# Shaping a nanobody for peptide deformylase

A tryptophan, with its broad indole ring, marks one loop of the target site, amid a mix of charged and hydrophobic side chains. The target is peptide deformylase from a Candidatus Parcubacteria bacterium, and the binder is a nanobody of 113 residues.

Target sequence: MSILPIIEKGNPILDSVANAVKIEEIIKPRIQKIITDMQETLAAIDDGVGLAAPQVNIPLQIFIVSKRVLKGKDKVLDKDIVCINPKIVKFSKTKKWLDGEGCLSVRWFYGRVLRSINVTMEYYDEFGQKTSRGAGGLLAHIFQHECDHLEGELFIDKAVDIEYIEPEIVKHTNE

Starting nanobody: EVQLVESGGGVVQPGGSLRLSCVASRIIYDFYRMAWYRQTPGNQRDWLATITLFGGTYYADSVKGRFTVSRDNAKNTVYLQMNSLRPEDTALYYCRDMFESYWGQGTLVTVSS

Backbone model:
């Protein structure tokens, strides 16, 4: 089983800056296994759009975006976006308050966060190739959210109008 | 900029069913969370159900098993199927776009004999 436990707010790794991945290590078994385990973890979550390595107790600059959120020509590729050592190099001047932002590490809390409507992000893919990508809409939102995780920032620490919406869910059985 | 219009409310006897619709005035981003709430006089809006980006659904304990949320993206519509209705389900029902914070104006459901 390669489903990784998702750690919750309060765990110090979520508040720490993640370590860069050495580029030559990307294609090696350790990093490739981390990527695969993260992909399987995210795919098992019905409402998960993205996942950063610190959320699974791995202090590396890696996040993934589920292929399920992709549209247009990106959807044709039919694969997750794997982002290693990502850096947003351009933020649009136009920003929007986006409601209902949530996080797998801060379950069932949602808030409003001010974010750029478009970004350009540079990163390395799962093959170690450097890539530059523009994004708008939901993808731009996800890129900014996931990059925050790699800097040790959680959305809830900057959100306003926070709302707790707990569904009927499987209870934790700590006993 | 976006308007959400709920419809399908009405008067129904206990044990009956209704299907509510929430139609958007323009294409809602297909990957949004869409939610249903209800409000009784003098109370805050209560969350009932959410349909997620990938079609996953979540329900408040009070309606789980009786209500079903669904969506038809071709029609820009989210539905709430309400079965086994009870008098305490009487309320004004709202839909909400949880990405850009749009609310509908509500549709009234009355469950009475």
């Amino acid at each position: 089983m390669s489903i990784l436990p998702i750690i919750e707010k309060g765990n110090p790794i979520l508040d720490s800056v993640a370590n860069a991945v050495k580029i030559e290590e990307i294609i090696k078994p350790r990093i490739q296994k981390i990527i695969t385990d993260m992909q399987e973890t995210l795919a098992a979550i019905d409402d998960g759009v993205g996942l950063a390595a610190p959320q699974v107790n791995i202090p590396l600059q890696i996040f993934i975006v589920s292929k399920r959120v992709l549209k247009g020509k990106d959807k044709v590729l039919d694969k997750d976006i794997v982002c290693i050592n990502p850096k947003i190099v351009k933020f649009s001047k136009t920003k929007k308050w986006l409601d209902g932002e949530g996080c797998l590490s801060v379950r069932w809390f949602y808030g409003r966060v001010l974010r750029s409507i478009n970004v350009t992000m540079e990163y390395y893919d799962e093959f170690g190739q450097k890539t530059s990508r523009g994004a708008g809409g939901l993808l731009a939102h996800i890129f900014q959210h996931e990059c925050d995780h790699l800097e040790g920032e959680l959305f809830i620490d900057k959100a306003v109008d926070i709302e707790y919406i707990e569904p009927e869910i499987v209870k934790h059985t700590n006993e | 900029e976006v308007q959400l219009v709920e419809s399908g409310g009405g008067v129904v006897q206990p044990g009956g069913s209704l299907r509510l619709s929430c139609v958007a005035s323009r294409i809602i981003y297909d990957f949004y969370r869409m939610a249903w709430y209800r409000q009784t006089p003098g109370n805050q809006r209560d969350w009932l159900a959410t349909i997620t980006l990938f079609g996953g659904t979540y329900y408040a304990d009070s309606v789980k098993g009786r209500f079903t949320v669904s969506r038809d993206n071709a029609k820009n519509t989210v539905y709430l199927q309400m079965n086994s209705l009870r008098p305490e389900d009487t309320a004004l029902y709202y839909c909400r776009d949880m990405f850009e914070s749009y609310w509908g104006q509500g549709t009234l459901v009355t469950v009475s004999s």

All structures and binding effects described here are computed, not measured. Numbering is sequential along each chain, without an antibody scheme. Each round alters the current lead, the best design so far, which at first is the starting nanobody.

## Round 1: Y59W

Per the model, Y59W in the binder's CDR2 probably leaves recognition of the target unchanged. Neither version settles into a reliable pose, so the larger ring has no contacts to interpret. The lead keeps Y59.

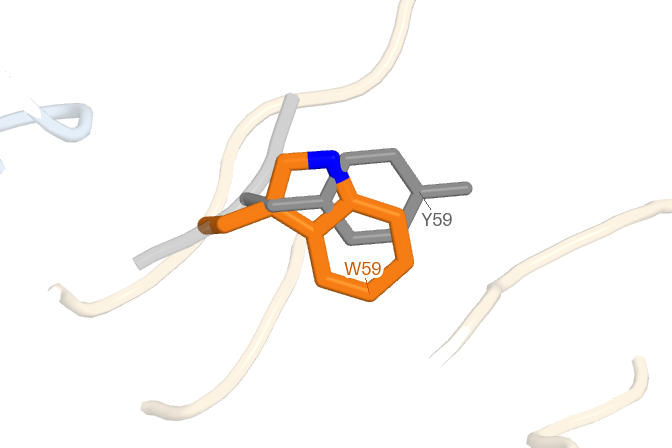
Y59W, with no target residue near enough to draw; close-ups show old side chains gray, new ones orange and target residues blue. Only one of the repeated predictions is pictured each time, with dashes for its possible hydrogen bonds; the text follows the consensus of the predictions, so the two can differ.

## Round 2: F54L

The CDR2 replacement F54L makes little difference to predicted affinity. An aliphatic side chain takes the place of an aromatic one, but the binder's placement stays uncertain. F54 remains.

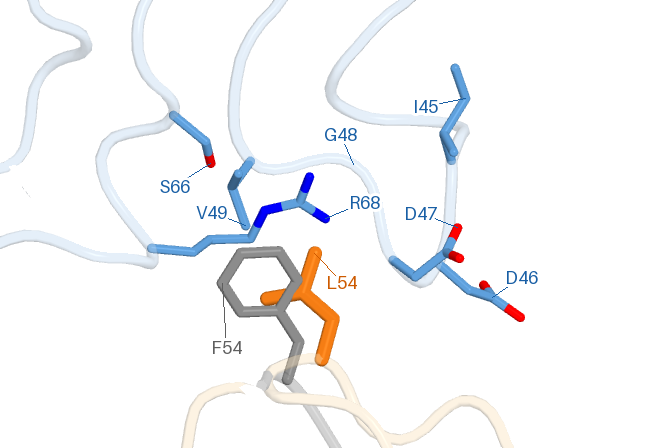
F54L with target D46, D47, V49 and R68.

## Round 3: F54Y and R96H

Given F54Y in CDR2 and R96H in CDR3, the variant is expected to bind less well than the current lead. The pair adds a hydroxyl and removes a dependable positive charge. With no trustworthy pose, we cannot say which matters, and both are dropped.

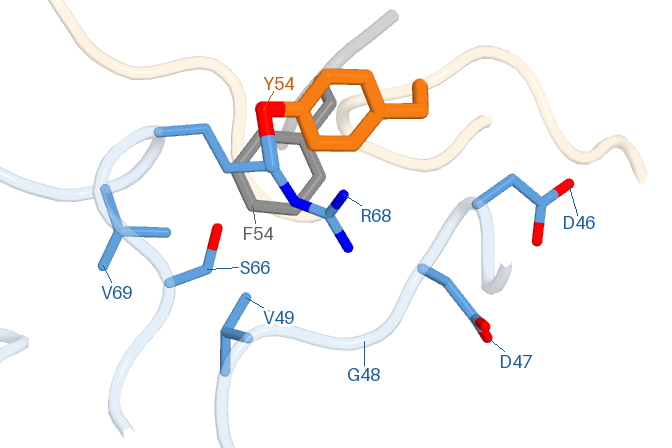
F54Y with target D46, D47, V49, R68 and V69.

## Round 4: S101D

With S101D in CDR3, predicted binding deteriorates. The replacement adds a negative charge, but the complex is too ill-defined for contacts to explain the loss. S101 stays.

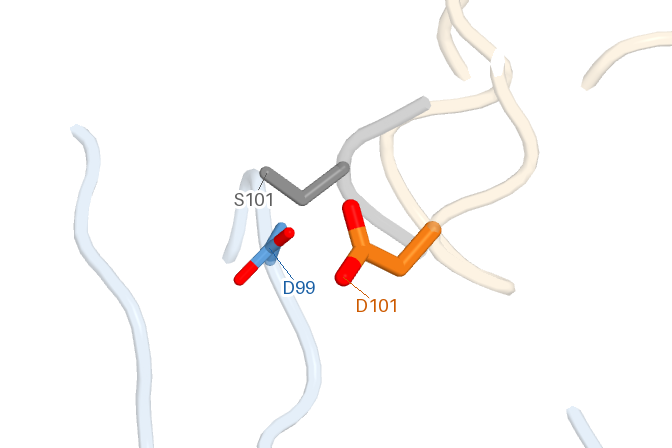
S101D with target D99.

## Round 5: F31D and R33Q

Per the model, F31D and R33Q together probably impair recognition. CDR1 loses a ring and a positive charge while gaining an acid. The pose is still unresolved, the effects cannot be separated, and neither replacement is kept.

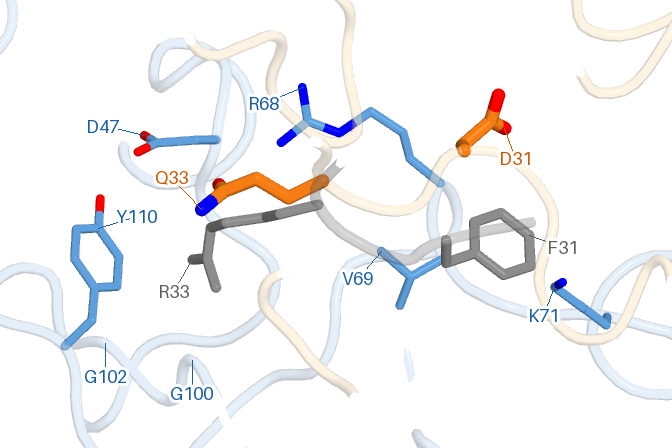
F31D and R33Q with target D47, R68, K71, G100 and Y110.

## Round 6: F54Q and S101R

Combining F54Q with S101R decreases predicted affinity. CDR2 becomes more polar and CDR3 gains a long basic side chain, but no dependable pose emerges to show why this hurts. The starting nanobody remains the lead.

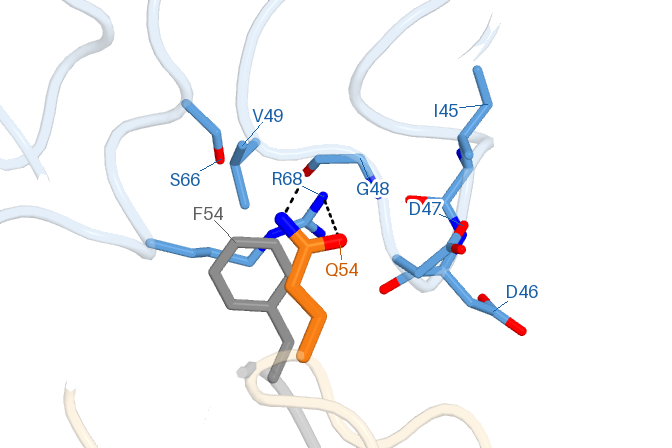
F54Q with target D46, D47, V49 and R68.

## Round 7: T52Y and F54W

Given T52Y and F54W, both in CDR2, the variant is expected to surpass the current lead by a wide margin. A well-defined pose now appears. Binder Y52 rests against target D47. Binder W54 lies against target D47, V49, R68 and V69 and hydrogen-bonds to the backbone of D46.

Large rings plausibly suit this patch because they can cover both the valines and the carbon portions of charged side chains. The credit belongs to the pair, and both enter the lead.

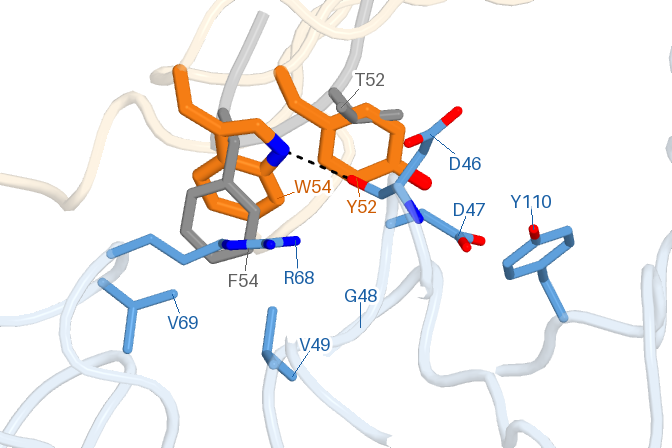
T52Y and F54W with target D46, D47, V49, R68 and V69.

## Round 8: F99L and S101D

With F99L and S101D in CDR3, predicted binding falls sharply. Binder F99 nestles against target L98, G137, L138 and H141, whereas leucine retains only the backbone hydrogen bond to target D99. At binder position 101, serine's hydrogen bond to that same aspartate gives way to a close approach of like charges. Binder D30 also loses its hydrogen bond to the target's L138 backbone.

Lost packing and repulsion could both contribute. Neither replacement is kept.

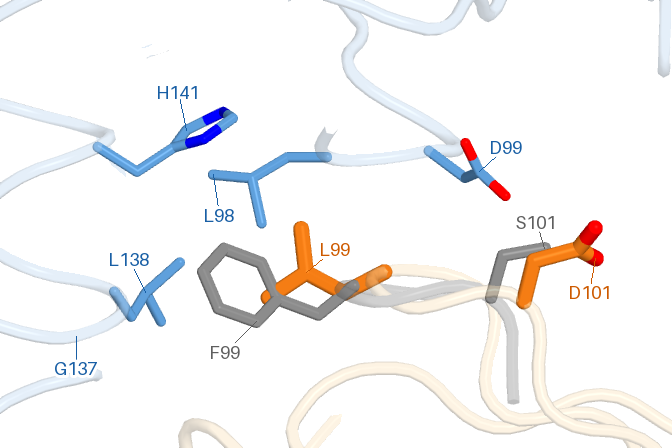
F99L and S101D with target L98, D99, G137, L138 and H141.

## Round 9: S101G

Per the model, S101G probably enhances recognition. Serine hydrogen-bonds to target D99 and presses against it, while glycine only grazes it, so the contacts do not explain the gain. Glycine may relieve crowding or let CDR3 bend more comfortably. G101 joins the lead.

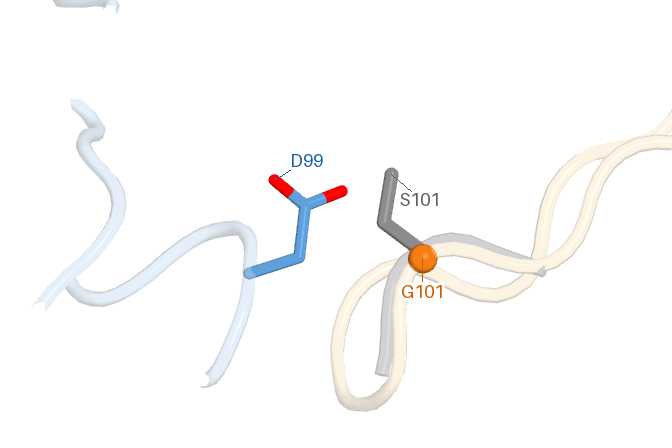
S101G with target D99.

## Round 10: R96K

The CDR3 replacement R96K leaves predicted affinity about the same. Arginine forms salt bridges with target D99 and E163, while lysine keeps only the one to D99. Binder R33 also loses its packing against target G100. A positive charge beside D99 may be sufficient here, but with no gain, R96 stays.

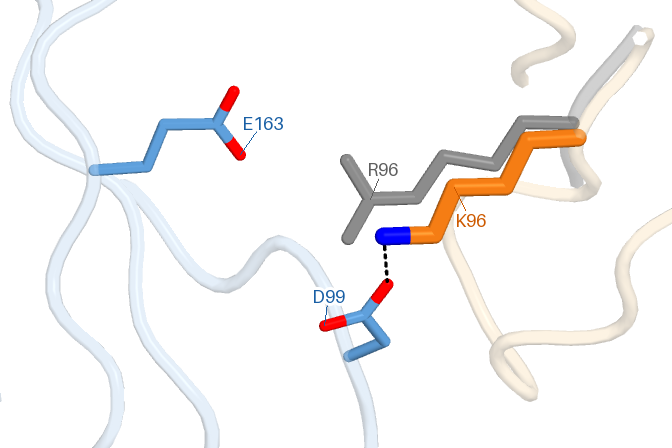
R96K with target D99 and E163.

## Round 11: W54F

Given W54F, the variant is expected to fall short of the current lead. Phenylalanine touches the same target patch of D46, D47, V49, R68 and V69, but it lacks the indole NH, and the hydrogen bond to the D46 backbone disappears.

This isolates one of round 7's replacements and suggests that tryptophan earns its place by combining packing with a hydrogen-bond donor. W54 is retained.

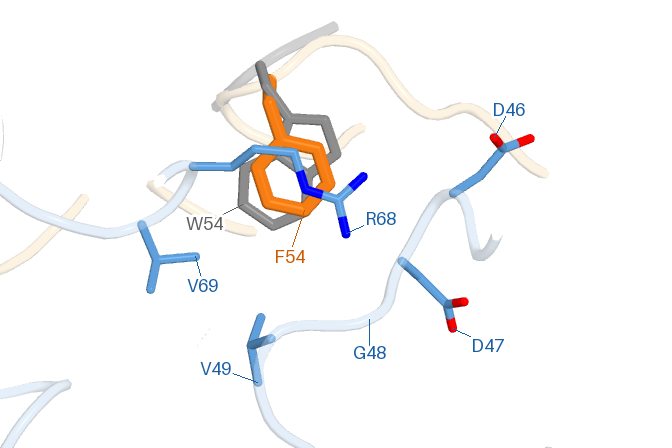
W54F with target D46, D47, V49, R68 and V69.

## Round 12: G101E

With G101E, predicted binding deteriorates severely. Where glycine scarcely meets target D99, glutamate reaches out to form a salt bridge with target R112. Meanwhile, binder F99 loses contact with target G137.

The added bulk and charge may unsettle CDR3 near the acidic D99, costing more than the salt bridge returns. The lead keeps G101.

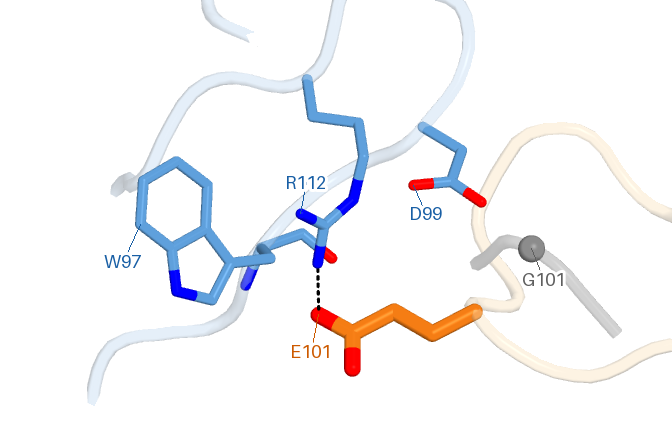
G101E with target W97, D99 and R112.

## Round 13: Y52D

Per the model, Y52D probably impairs recognition greatly. The tyrosine's contact with target D47 goes, and the binder no longer has a reliable pose at all. A short acid would offer less surface and could repel D46 and D47, though that is only an inference. Y52 stays.

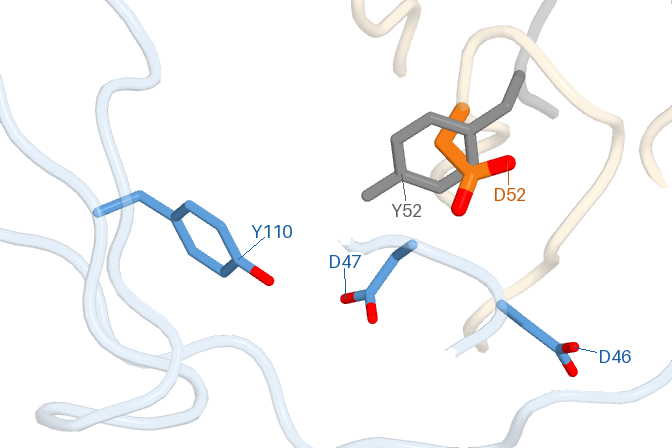
Y52D with target D46, D47 and Y110.

## Round 14: Y52N and Y58M

Together, Y52N and Y58M in CDR2 greatly decrease predicted affinity, and the pose again becomes uncertain. In the lead, both tyrosines lean on target D47. Binder Y58 also hydrogen-bonds to it and contacts target W108, the site's tryptophan, and P167.

Asparagine is neutral, so repulsion at position 52 cannot explain this loss. Missing aromatic surface could, although we cannot apportion the damage between the two positions. Both tyrosines remain.

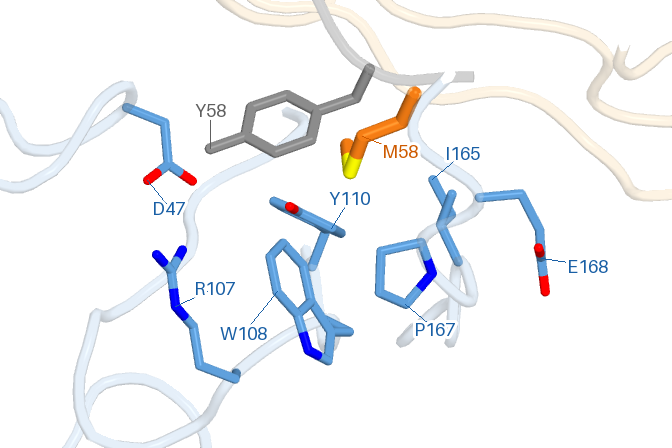
Y58M with target D47, W108, I165 and P167.

## Round 15: G56T

Given G56T in CDR2, the variant is expected to outperform the current lead. Glycine makes no consistent contact with the target, whereas threonine sits against target D46 and hydrogen-bonds to its backbone. A small polar side chain seems to fill unused space beside the loop that binder W54 already holds. T56 is carried forward.

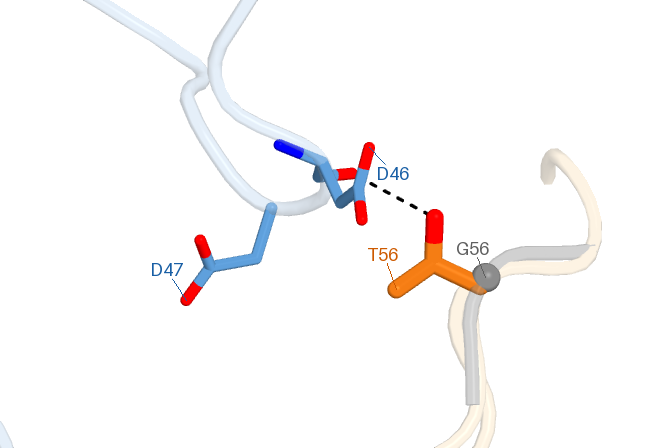
G56T with target D46 and D47.

## Round 16: Y32M

With Y32M in CDR1, predicted binding weakens. Both side chains touch target L138, so the contacts leave the difference unexplained. A rigid ring may fit there better than a flexible chain. Y32 stays.

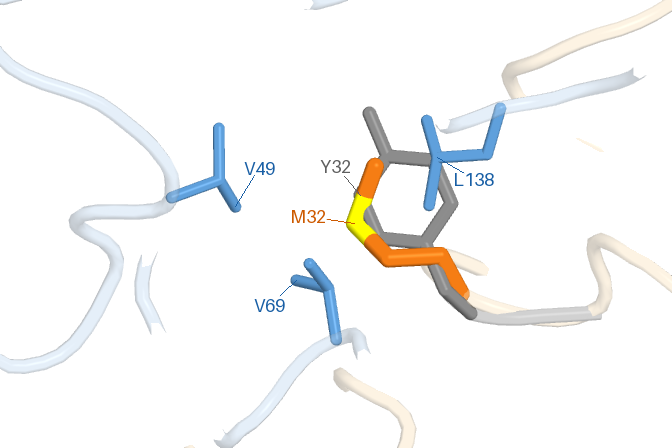
Y32M with target V49, V69 and L138.

## What this target wants from a binder

The best design is the lead from round 15, carrying T52Y, F54W, G56T and S101G. It is predicted to bind far better than the start, with a confidently modelled interface.

Final nanobody: EVQLVESGGGVVQPGGSLRLSCVASRIIYDFYRMAWYRQTPGNQRDWLATIYLWGTTYYADSVKGRFTVSRDNAKNTVYLQMNSLRPEDTALYYCRDMFEGYWGQGTLVTVSS

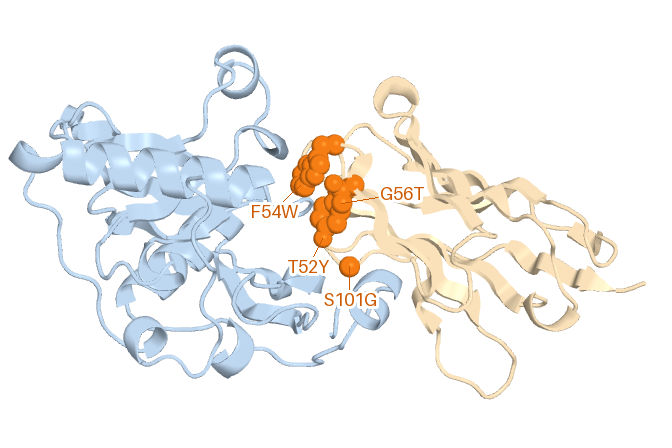
The final complex, with the target pale blue, the binder pale orange and side chains that differ from the start as orange spheres.

The predictions favor an aromatic CDR2 against the target's loop from D46 to V49. Position 54 does best with tryptophan, which both packs and hydrogen-bonds to the backbone, and position 56 prefers threonine to glycine. Tyrosines at 52 and 58 flank target D47, though 58 is never tested alone.

Around target L138, the predictions favor keeping the binder's rings at 32 and, less certainly, 99. Position 96 accepts arginine or lysine facing target D99, while 101 does best as glycine.

Other modelled contacts go untested individually. Binder D30 and E100 form salt bridges with target K71 and K96, respectively. In the binder's framework, Y37 hydrogen-bonds to target E163, and W47 covers target I165 and P167.

The predictions argue against acids at binder positions 52 and 101, and against trading the interface rings for smaller or more flexible side chains. As position 101 shows, an extra hydrogen bond or salt bridge does not by itself ensure better predicted binding.